# Fitting a minibinder to a face of mixed charge and grease

How do you cover an oily patch without stranding the charges beside it? That is the problem posed by a U2A'/phosphoprotein 32 family A C-terminal domain-containing protein from Bilateria. Its strands display leucine and isoleucine alongside acidic side chains, with aromatic and basic residues in the surrounding loops. Shielding nonpolar groups from water is generally favorable, but a charge that loses its water needs another partner.

The target sequence is: MVKLSAELIEQAAQYTNPVRDRELDLRGYKIPVLENLGATLDQFDTIDFSDNEIRKLDGFPLLKRLKTLLMNNNRICRVGENLEQALPSLRELILTSNNIQELGDLDPLASVKSLTLLSLLRNPVTNKKHYRLYVINKIPQIHVLDFQKVKLKVGPWLGKLETPPCCDFARLRF

The starting design, a 64-residue minibinder, is: MADLPPLKLIHLLGELPRSKESKEEYREAVREISERLGDVFTEDEIDRVASAYPDHYRENPPRR

Here is the predicted structure of the unmutated complex.
């Protein structure tokens, strides 16, 4: 395991990525804990933490510029309660291939009002009954969930049916 | 699929290998991703993505 030290942050590759954002590349360092991110000097639009061993999405200082977090292939099972305060501009959060297990573990994301795109692909939570409707209802500010647009449903379905009609899915036979 | 530009989608998916060395290898990787997602990119879009990524990521490979 490698400590996420200020020295590591200063030595990591940084560049303008193909979508023209300033990106800090912290992929593949076996980092276990987020810390010391003040050393980024808030100079990045994107930080890529993919392929590490991070367990909690927490430990951020105030990073006003940060819009995109790539967290692919970590071990995240918990989301910090103060994420909105630390990351006021966060728009895109990619948690693909992590370990979030329960629907309620997503509740802290409800306060991140800037969030527009969320991926939870390949997390255990995606197998929970009514997963997609739960997330859309809990985090209504997102427009894209798991790389599919969030479609508006007529109010009676969401307002009167707290669960989607599971029998309709079963009978439709994908 | 979400209505995202192909470069943005590929960037956020994080599935494009950064170790490929030629444009043709990146074209094949992007095409494979498109096919897995239901043929979401045209050949022109595949070419644009493949042209944008290889030099950038070849110079900045993931750590081992």
């Amino acid at each position: 395991m490698v400590k996420l030290s200020a020295e590591l942050i200063e030595q990591a590759a940084q560049y303008t990525n193909p979508v023209r954002d300033r990106e800090l590349d912290l992929r593949g360092y076996k980092i276990p804990v987020l810390e010391n991110l003040g050393a980024t000097l808030d100079q990045f639009d994107t930080i890529d933490f993919s392929d590490n061993e991070i367990r909690k999405l927490d430990g951020f200082p105030l990073l006003k510029r940060l819009k995109t977090l790539l967290m692919n292939n970590n071990r995240i099972c918990r989301v910090g309660e103060n994420l909105e305060q630390a990351l006021p501009s966060l728009r895109e959060l990619i948690l693909t291939s992590n370990n979030i297990q329960e629907l309620g573990d997503l509740d802290p994301l409800a306060s991140v009002k800037s969030l527009t795109l969320l991926s939870l692909l390949r997390n255990p939570v995606t197998n929970k009954k009514h997963y997609r409707l739960y997330v859309i209802n809990k985090i209504p500010q997102i427009h894209v969930l798991d790389f599919q647009k969030v479609k508006l449903k007529v109010g009676p379905w969401l307002g009167k049916l707290e669960t989607p009609p599971c029998c309709d899915f079963a009978r439709l036979r994908f | 699929m979400a209505d995202l530009p192909p470069l943005k989608l590929i960037h956020l998916l994080g599935e494009l290998p950064r170790s490929k060395e030629s444009k043709e290898e990146y074209r094949e990787a992007v095409r494979e991703i498109s096919e897995r997602l239901g043929d979401v990119f045209t050949e022109d879009e595949i070419d644009r993505v493949a042209s944008a990524y290889p030099d950038h990521y070849r110079e900045n490979p993931p750590r081992r």

Every structure and outcome described here is computed, not measured.

In the starting model, the binder's first helix sets leucines against target Ile94, Leu117 and Phe147, while its fourth helix meets target Tyr15 and Pro18. Each step makes one or more replacements in the working design, the best so far, and is compared with it.

## 1. What happens with Leu4Phe, Leu13Arg and Glu15Asp?

The variant ranks far worse. In the working design, binder Leu4 rests against target Leu117, binder Leu13 meets target Phe147, and binder Glu15 grazes target Arg122. Afterward, the binder cannot be placed reliably. Putting a charge where leucine met an aromatic ring is a plausible cost, but the three effects cannot be separated, and none of the replacements is kept.

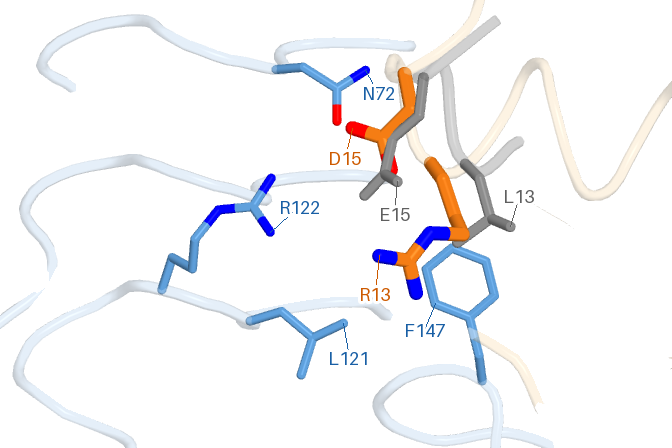
Leu13Arg and Glu15Asp near target Arg122 and Phe147, with old side chains in gray, new ones in orange and target residues in blue. Throughout, dashed lines are the polar contacts of just the one model drawn; a bond that most other predictions lack is treated as absent in the text.

## 2. How do Leu12Ile, Leu13Val and Arg64His fare?

Together they are predicted to impair binding. Binder Ile12 keeps target Ile94, Leu117 and Phe147 as neighbors but trades Glu92 for Leu70. Binder Val13 still meets target Phe147, and the previously free position 64 brushes target Gly28. The binder shifts, and its Ala2 loses a backbone hydrogen bond to target Phe147. Side chains that branch close to the backbone may suit helix 1 poorly, though neither is tested alone.

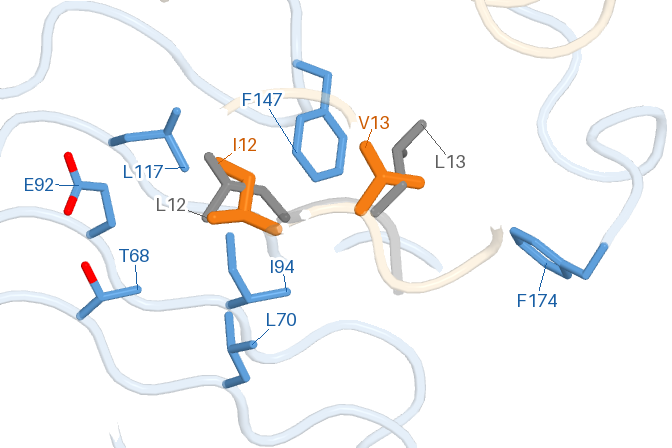
Leu12Ile and Leu13Val beside target Leu70, Glu92, Ile94, Leu117 and Phe147.

## 3. What does Leu9Tyr do in the first helix?

It gives a poorer predicted binder, so the starting design stays. Both leucine and tyrosine lie against target Phe147, while elsewhere binder Arg36 comes near the like charge of target Arg122. That repulsion, or a less comfortable fit for the bulkier ring, may account for the decline.

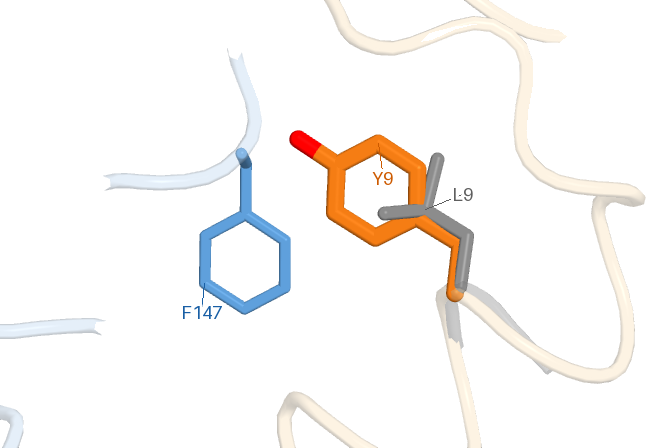
Leu9Tyr next to target Phe147.

## 4. What follows from the charge reversal Arg48Glu?

The variant is predicted to bind better and becomes the working design. Position 48, in binder helix 3, has no lasting contact with the target in either form. Elsewhere, binder Asp3 gains contact with target Lys149, and binder Arg18 loses its salt bridge to target Asp25. An indirect effect on charge balance or on the binder's fold is possible, but the contacts do not settle it.

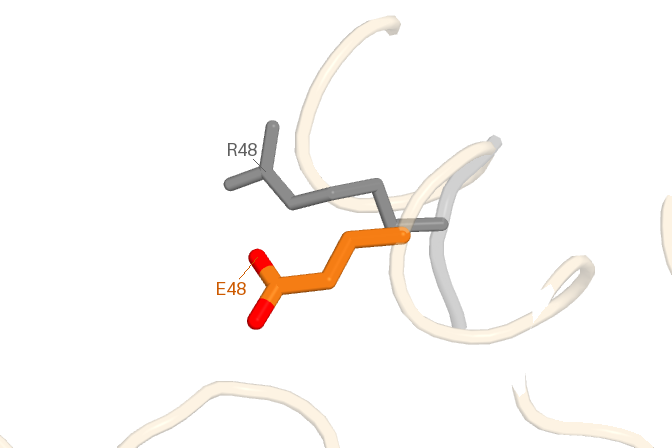
Arg48Glu, with no target residue close enough to be drawn.

## 5. How does His11Asn compare?

It is inferior by the score. Both side chains reach from helix 1 to hydrogen-bond with target Glu23, but only histidine also lies against target Leu70. Binder Leu12 loses touch with target Glu92, and new backbone hydrogen bonds to target Asn72 and Arg27 do not compensate. The ring probably offers useful bulk as well as polarity, and His11 stays.

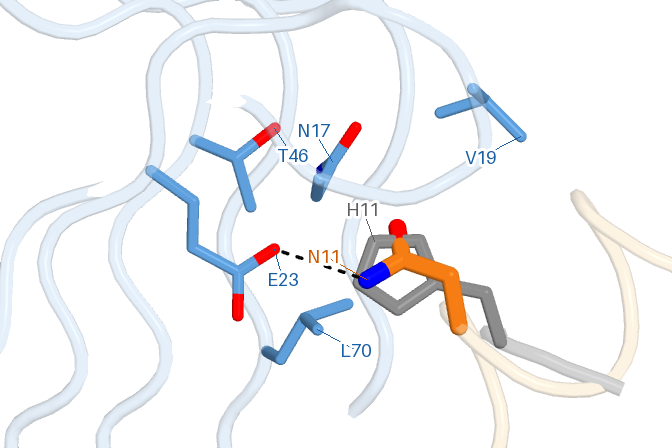
His11Asn among target Asn17, Val19, Glu23 and Leu70.

## 6. What is the effect of Gly14Ile?

Predicted binding is much worse. Binder Gly14, in the loop after helix 1, only skims target Asn72 and Phe174, and the isoleucine variant has no dependable placement. Glycine fits tight spaces and adopts backbone angles that other residues resist, so either crowding or strain could be responsible.

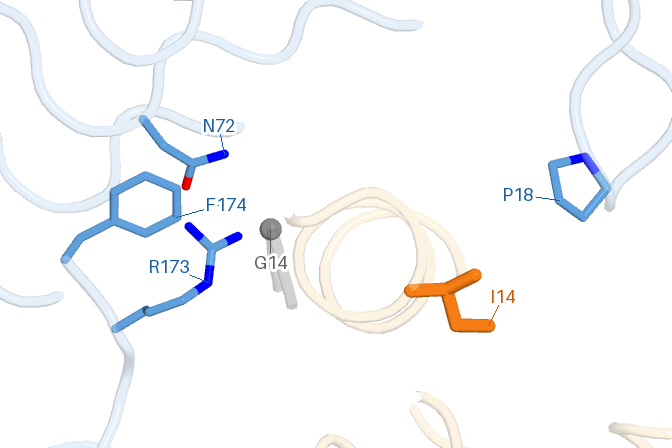
Gly14Ile, with the variant laid onto the earlier design's pose, near target Pro18, Asn72, Arg173 and Phe174.

## 7. What does Leu9Tyr do with Glu48 in place?

It again ranks worse. Tyrosine preserves the contact with target Phe147, but binder Met1 loses that same partner, binder Asp3 leaves target Lys149, and binder His56 drops a hydrogen bond to the backbone of target Thr16. Seeing the same outcome in two backgrounds suggests that leucine is the better fit here.

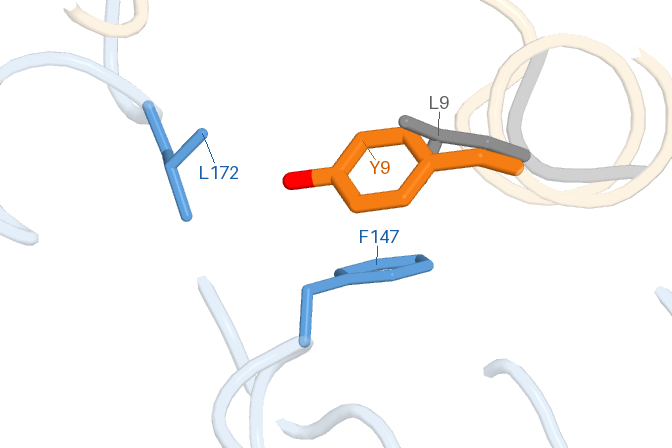
Leu9Tyr with target Phe147 and Leu172.

## 8. What comes of combining Lys8Arg, Ala29Arg and Glu45Asp?

The combination is superior by the score, and all three replacements enter the working design. Binder Arg8 retains the salt bridge to target Glu92 but gives up lysine's contact with target Val19. Binder positions 29 and 45, in helices 2 and 3, have no persistent target partner before or after.

Elsewhere, binder Leu37 picks up target Phe169, while binder Met1 leaves target Phe147 and hydrogen bonds to target Thr16 and Tyr29 disappear. These mixed changes do not clearly explain the gain or credit any one replacement.

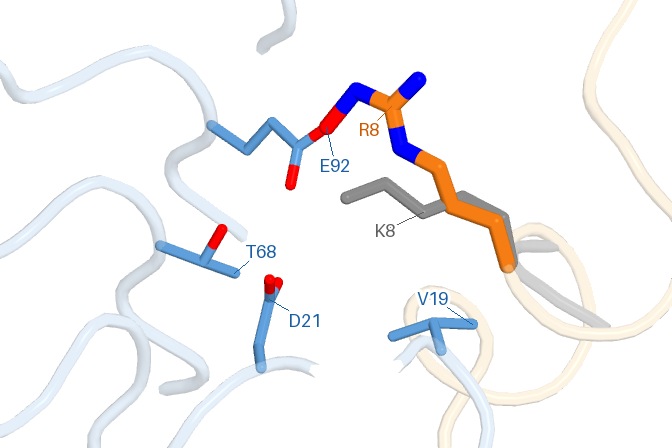
Lys8Arg near target Val19, Asp21, Thr68 and Glu92.

## 9. How does the fourth helix respond to His56Arg?

The result is a much poorer predicted binder. Binder His56 nestles against target Tyr15 and Pro18, whereas arginine makes only glancing contact with target Ala13 and Tyr15. Binder Asn60 also loses target Tyr15. A compact ring seems to suit these cyclic neighbors better than a long, flexible, charged chain.

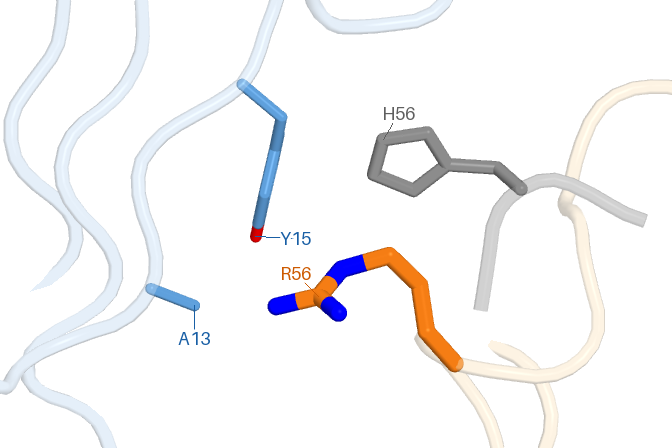
His56Arg, with the old binder laid onto the new pose, beside target Ala13 and Tyr15.

## 10. What does Ile33Pro change?

It is predicted to impair binding severely. Binder Ile33, in helix 2, leans on target Leu172, and proline holds no such contact. Binder Met1 and Leu37 also lose target Phe169, and binder Leu4 loses target Leu117. Proline lacks the backbone NH that a helix uses for hydrogen bonding, so distortion may add to the loss of nonpolar contact.

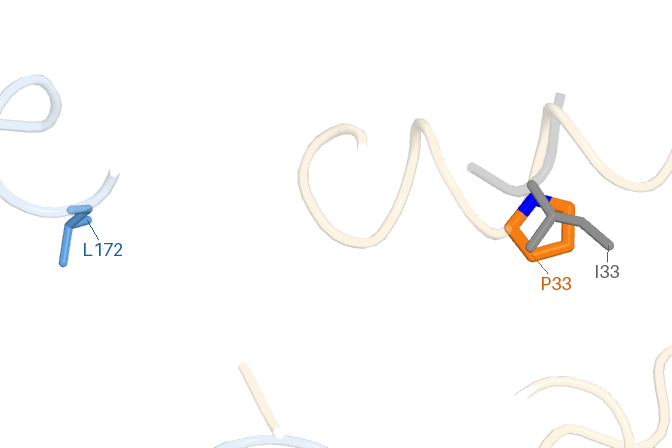
Ile33Pro beside target Leu172.

## 11. Where does Leu37Val leave the design?

It ranks far worse. Leucine reaches from binder helix 2 to target Phe169, while valine, one carbon shorter, makes no sustained contact with the target. Both are nonpolar, so the likely issue is reach, perhaps compounded by valine's weaker preference for helices.

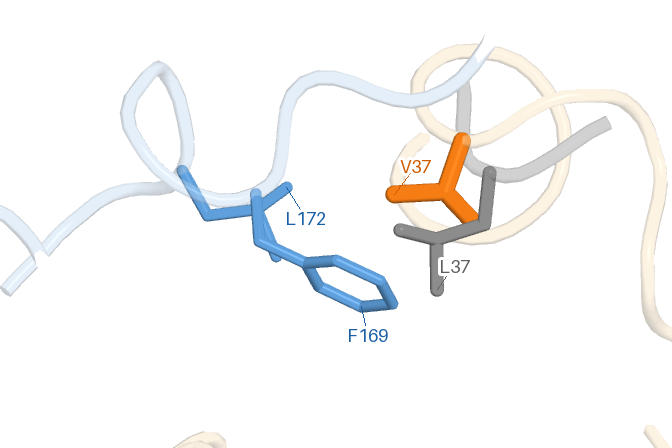
Leu37Val with target Phe169 and Leu172.

## 12. How do Met1Gln, Leu7Ala and Arg64Gln act together?

The variant is predicted to bind worse. Binder position 1 exchanges target Phe169 for faint contacts with Phe147 and Gln148. Binder position 7 loses its light touch on target Pro18 and Val19, and position 64 releases target Tyr29. The binder shifts, gaining contacts with target Phe147 and Asn17 but losing others with Lys149, Leu117 and Leu70. No single replacement can be blamed.

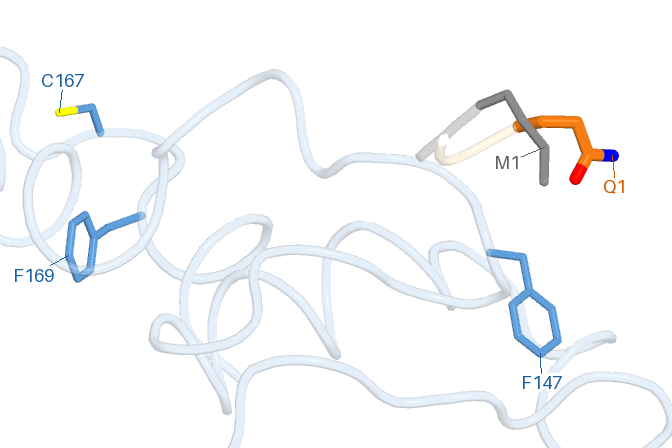
Met1Gln near target Phe147, Cys167 and Phe169.

## 13. What about Leu7Met?

It is far inferior by the score. In helix 1, leucine only grazes target Pro18 and Val19, and methionine actually makes fuller contact with Pro18. However, binder Leu4, Leu12 and His56 lose target Leu117, Glu92 and Pro18, respectively. The longer side chain may win its local contact by unsettling the wider interface.

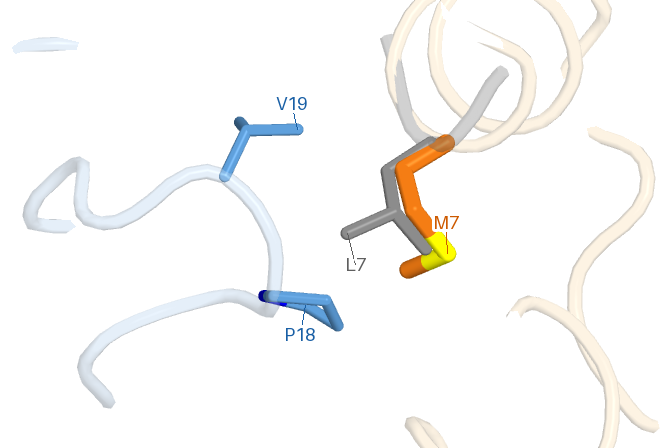
Leu7Met beside target Pro18 and Val19.

## 14. What results from Glu15Ile, His56Tyr and Tyr57Ala?

This set ranks far worse, leaving the step 8 design in place. Beforehand, binder Glu15 skims target residues 172 to 174, binder His56 meets target Tyr15 and Pro18, and binder Tyr57 lies along target Arg27. The variant's position is too uncertain to read new contacts. Altering two adjacent rings in helix 4 could be costly, though the loop replacement may also contribute.

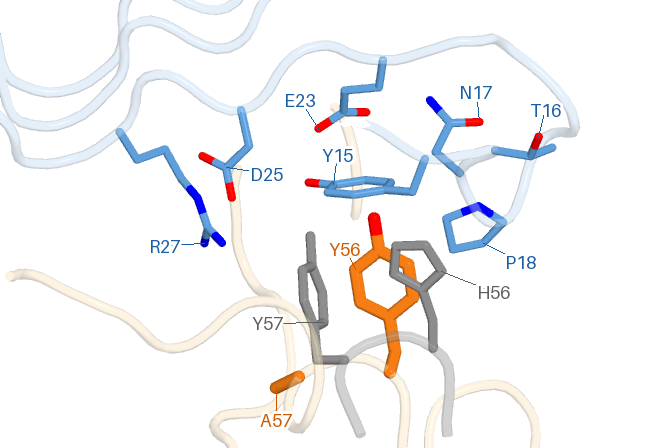
His56Tyr and Tyr57Ala near target Tyr15, Pro18 and Arg27.

## 15. What happens when Arg8Lys restores the original residue?

The reversal is predicted to improve binding and is carried forward. Binder Lys8 keeps the salt bridge to target Glu92 and regains target Val19. Binder Met1, Leu16 and Ala52 gain target Phe147, Arg27 and Pro18, respectively, although binder His11, Leu12 and His56 lose some contact.

Lysine appears to serve two purposes, pairing its charged tip with an acid while its hydrocarbon stem covers a valine. This also suggests that the gain in step 8 comes from Ala29Arg, Glu45Asp or both.

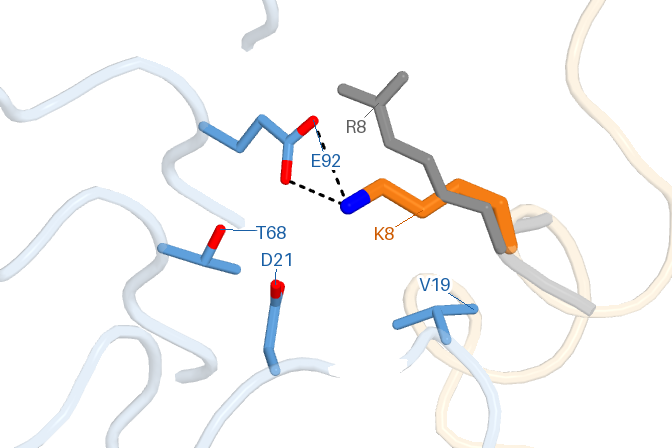
Arg8Lys among target Val19, Asp21, Thr68 and Glu92.

## 16. How does Leu12His fare?

It is predicted to bind far worse. Binder Leu12 sits against target Ile94, Leu117 and Phe147. Histidine trades target Leu117 for Leu70 and adds hydrogen bonds to target Glu92 and, through the backbone, Asn72. Binder Met1 and Pro61 lose target Phe147 and Tyr29, respectively. The new hydrogen bonds probably cannot repay the cost of placing a polar ring among oily neighbors.

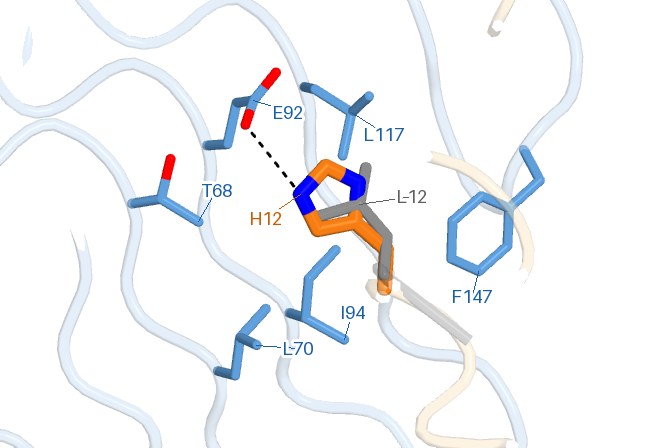
Leu12His with target Leu70, Glu92, Ile94, Leu117 and Phe147.

## 17. What does Tyr57Leu do in the fourth helix?

It makes a far poorer predicted binder. Tyrosine spans target Tyr15 and Pro18, while leucine reaches only Tyr15. Binder Asp3, Leu16 and Pro61 also lose target Lys149, Arg27 and Tyr29, respectively. The broad aromatic side chain may help seat the whole binder in a way that leucine cannot.

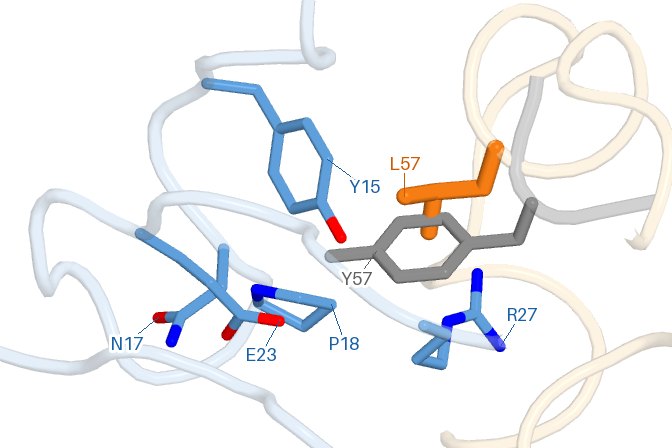
Tyr57Leu near target Tyr15, Asn17, Pro18 and Arg27.

## 18. How does Ala2Trp affect the binder's opening loop?

The variant ranks worse. Binder Ala2 tucks against target Val144 and forms a backbone-to-backbone hydrogen bond with target Phe147. Tryptophan contacts Phe147 but forfeits both of those interactions, and binder Met1 loses Phe147 as well. A small side chain seems to let the two backbones approach closely.

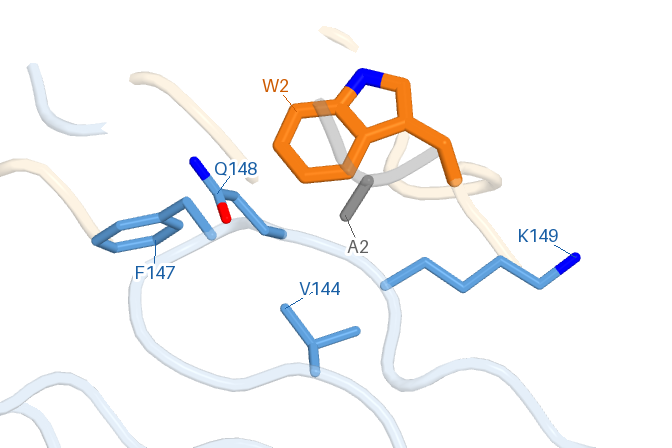
Ala2Trp beside target Val144, Phe147, Gln148 and Lys149.

## 19. What is the outcome of Leu12Ala?

It is predicted to impair binding greatly and is not kept. Leucine bridges target Ile94, Leu117 and Phe147, and with only a methyl group in its place the binder finds no convincing position. Because this replacement is made alone, it strongly suggests that binder Leu12 is an anchor.

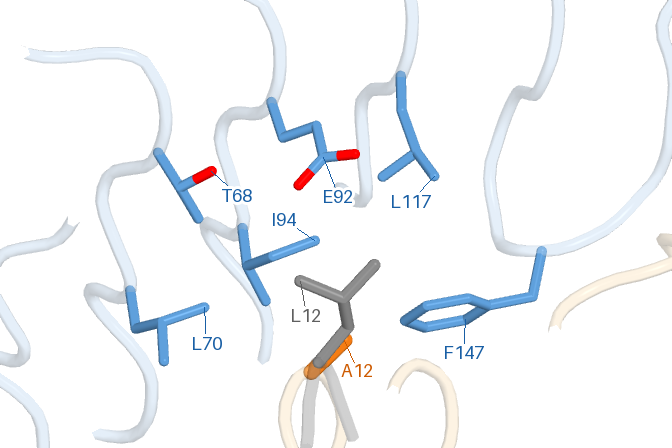
Leu12Ala with target Leu70, Glu92, Ile94, Leu117 and Phe147.

## What this target wants from a binder

The best design overall is the one from step 15: MADLPPLKLIHLLGELPRSKESKEEYRERVREISERLGDVFTEDDIDEVASAYPDHYRENPPRR

It ranks far better than the start, and its interface is predicted with confidence. It differs only by Ala29Arg, Glu45Asp and Arg48Glu, none of which holds a lasting contact with the target, so their benefit is presumably indirect.

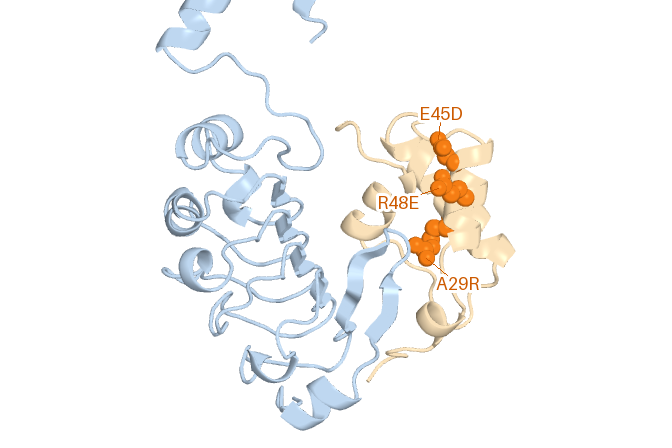
The final complex, with the target in pale blue, the binder in pale orange and the side chains from Ala29Arg, Glu45Asp and Arg48Glu as orange spheres.

The predictions favor a leucine-rich first helix, with binder Leu12 covering target Ile94, Leu117 and Phe147, binder Leu9 and Leu13 joining it at Phe147, and binder Leu7 beside target Pro18. For the nearby acids, they favor partners that also supply packing: binder Lys8 for target Glu92, and binder His11 for target Glu23.

Around target Tyr15 and Pro18, the preferred side chains are the rings of binder His56 and Tyr57. Small residues are favored at binder positions 2 and 14, and binder Asp3 pairs with target Lys149. Binder Ile33 and Leu37 are also worth preserving, although neither is among the final interface contacts.

The predictions disfavor shrinking position 12 or making it polar, enlarging Ala2, Leu9 or Gly14, removing the rings at positions 11, 56 and 57, and putting proline in helix 2. An added hydrogen bond or closer local contact can accompany much worse predicted binding, so each replacement is best judged by its effect on the whole interface.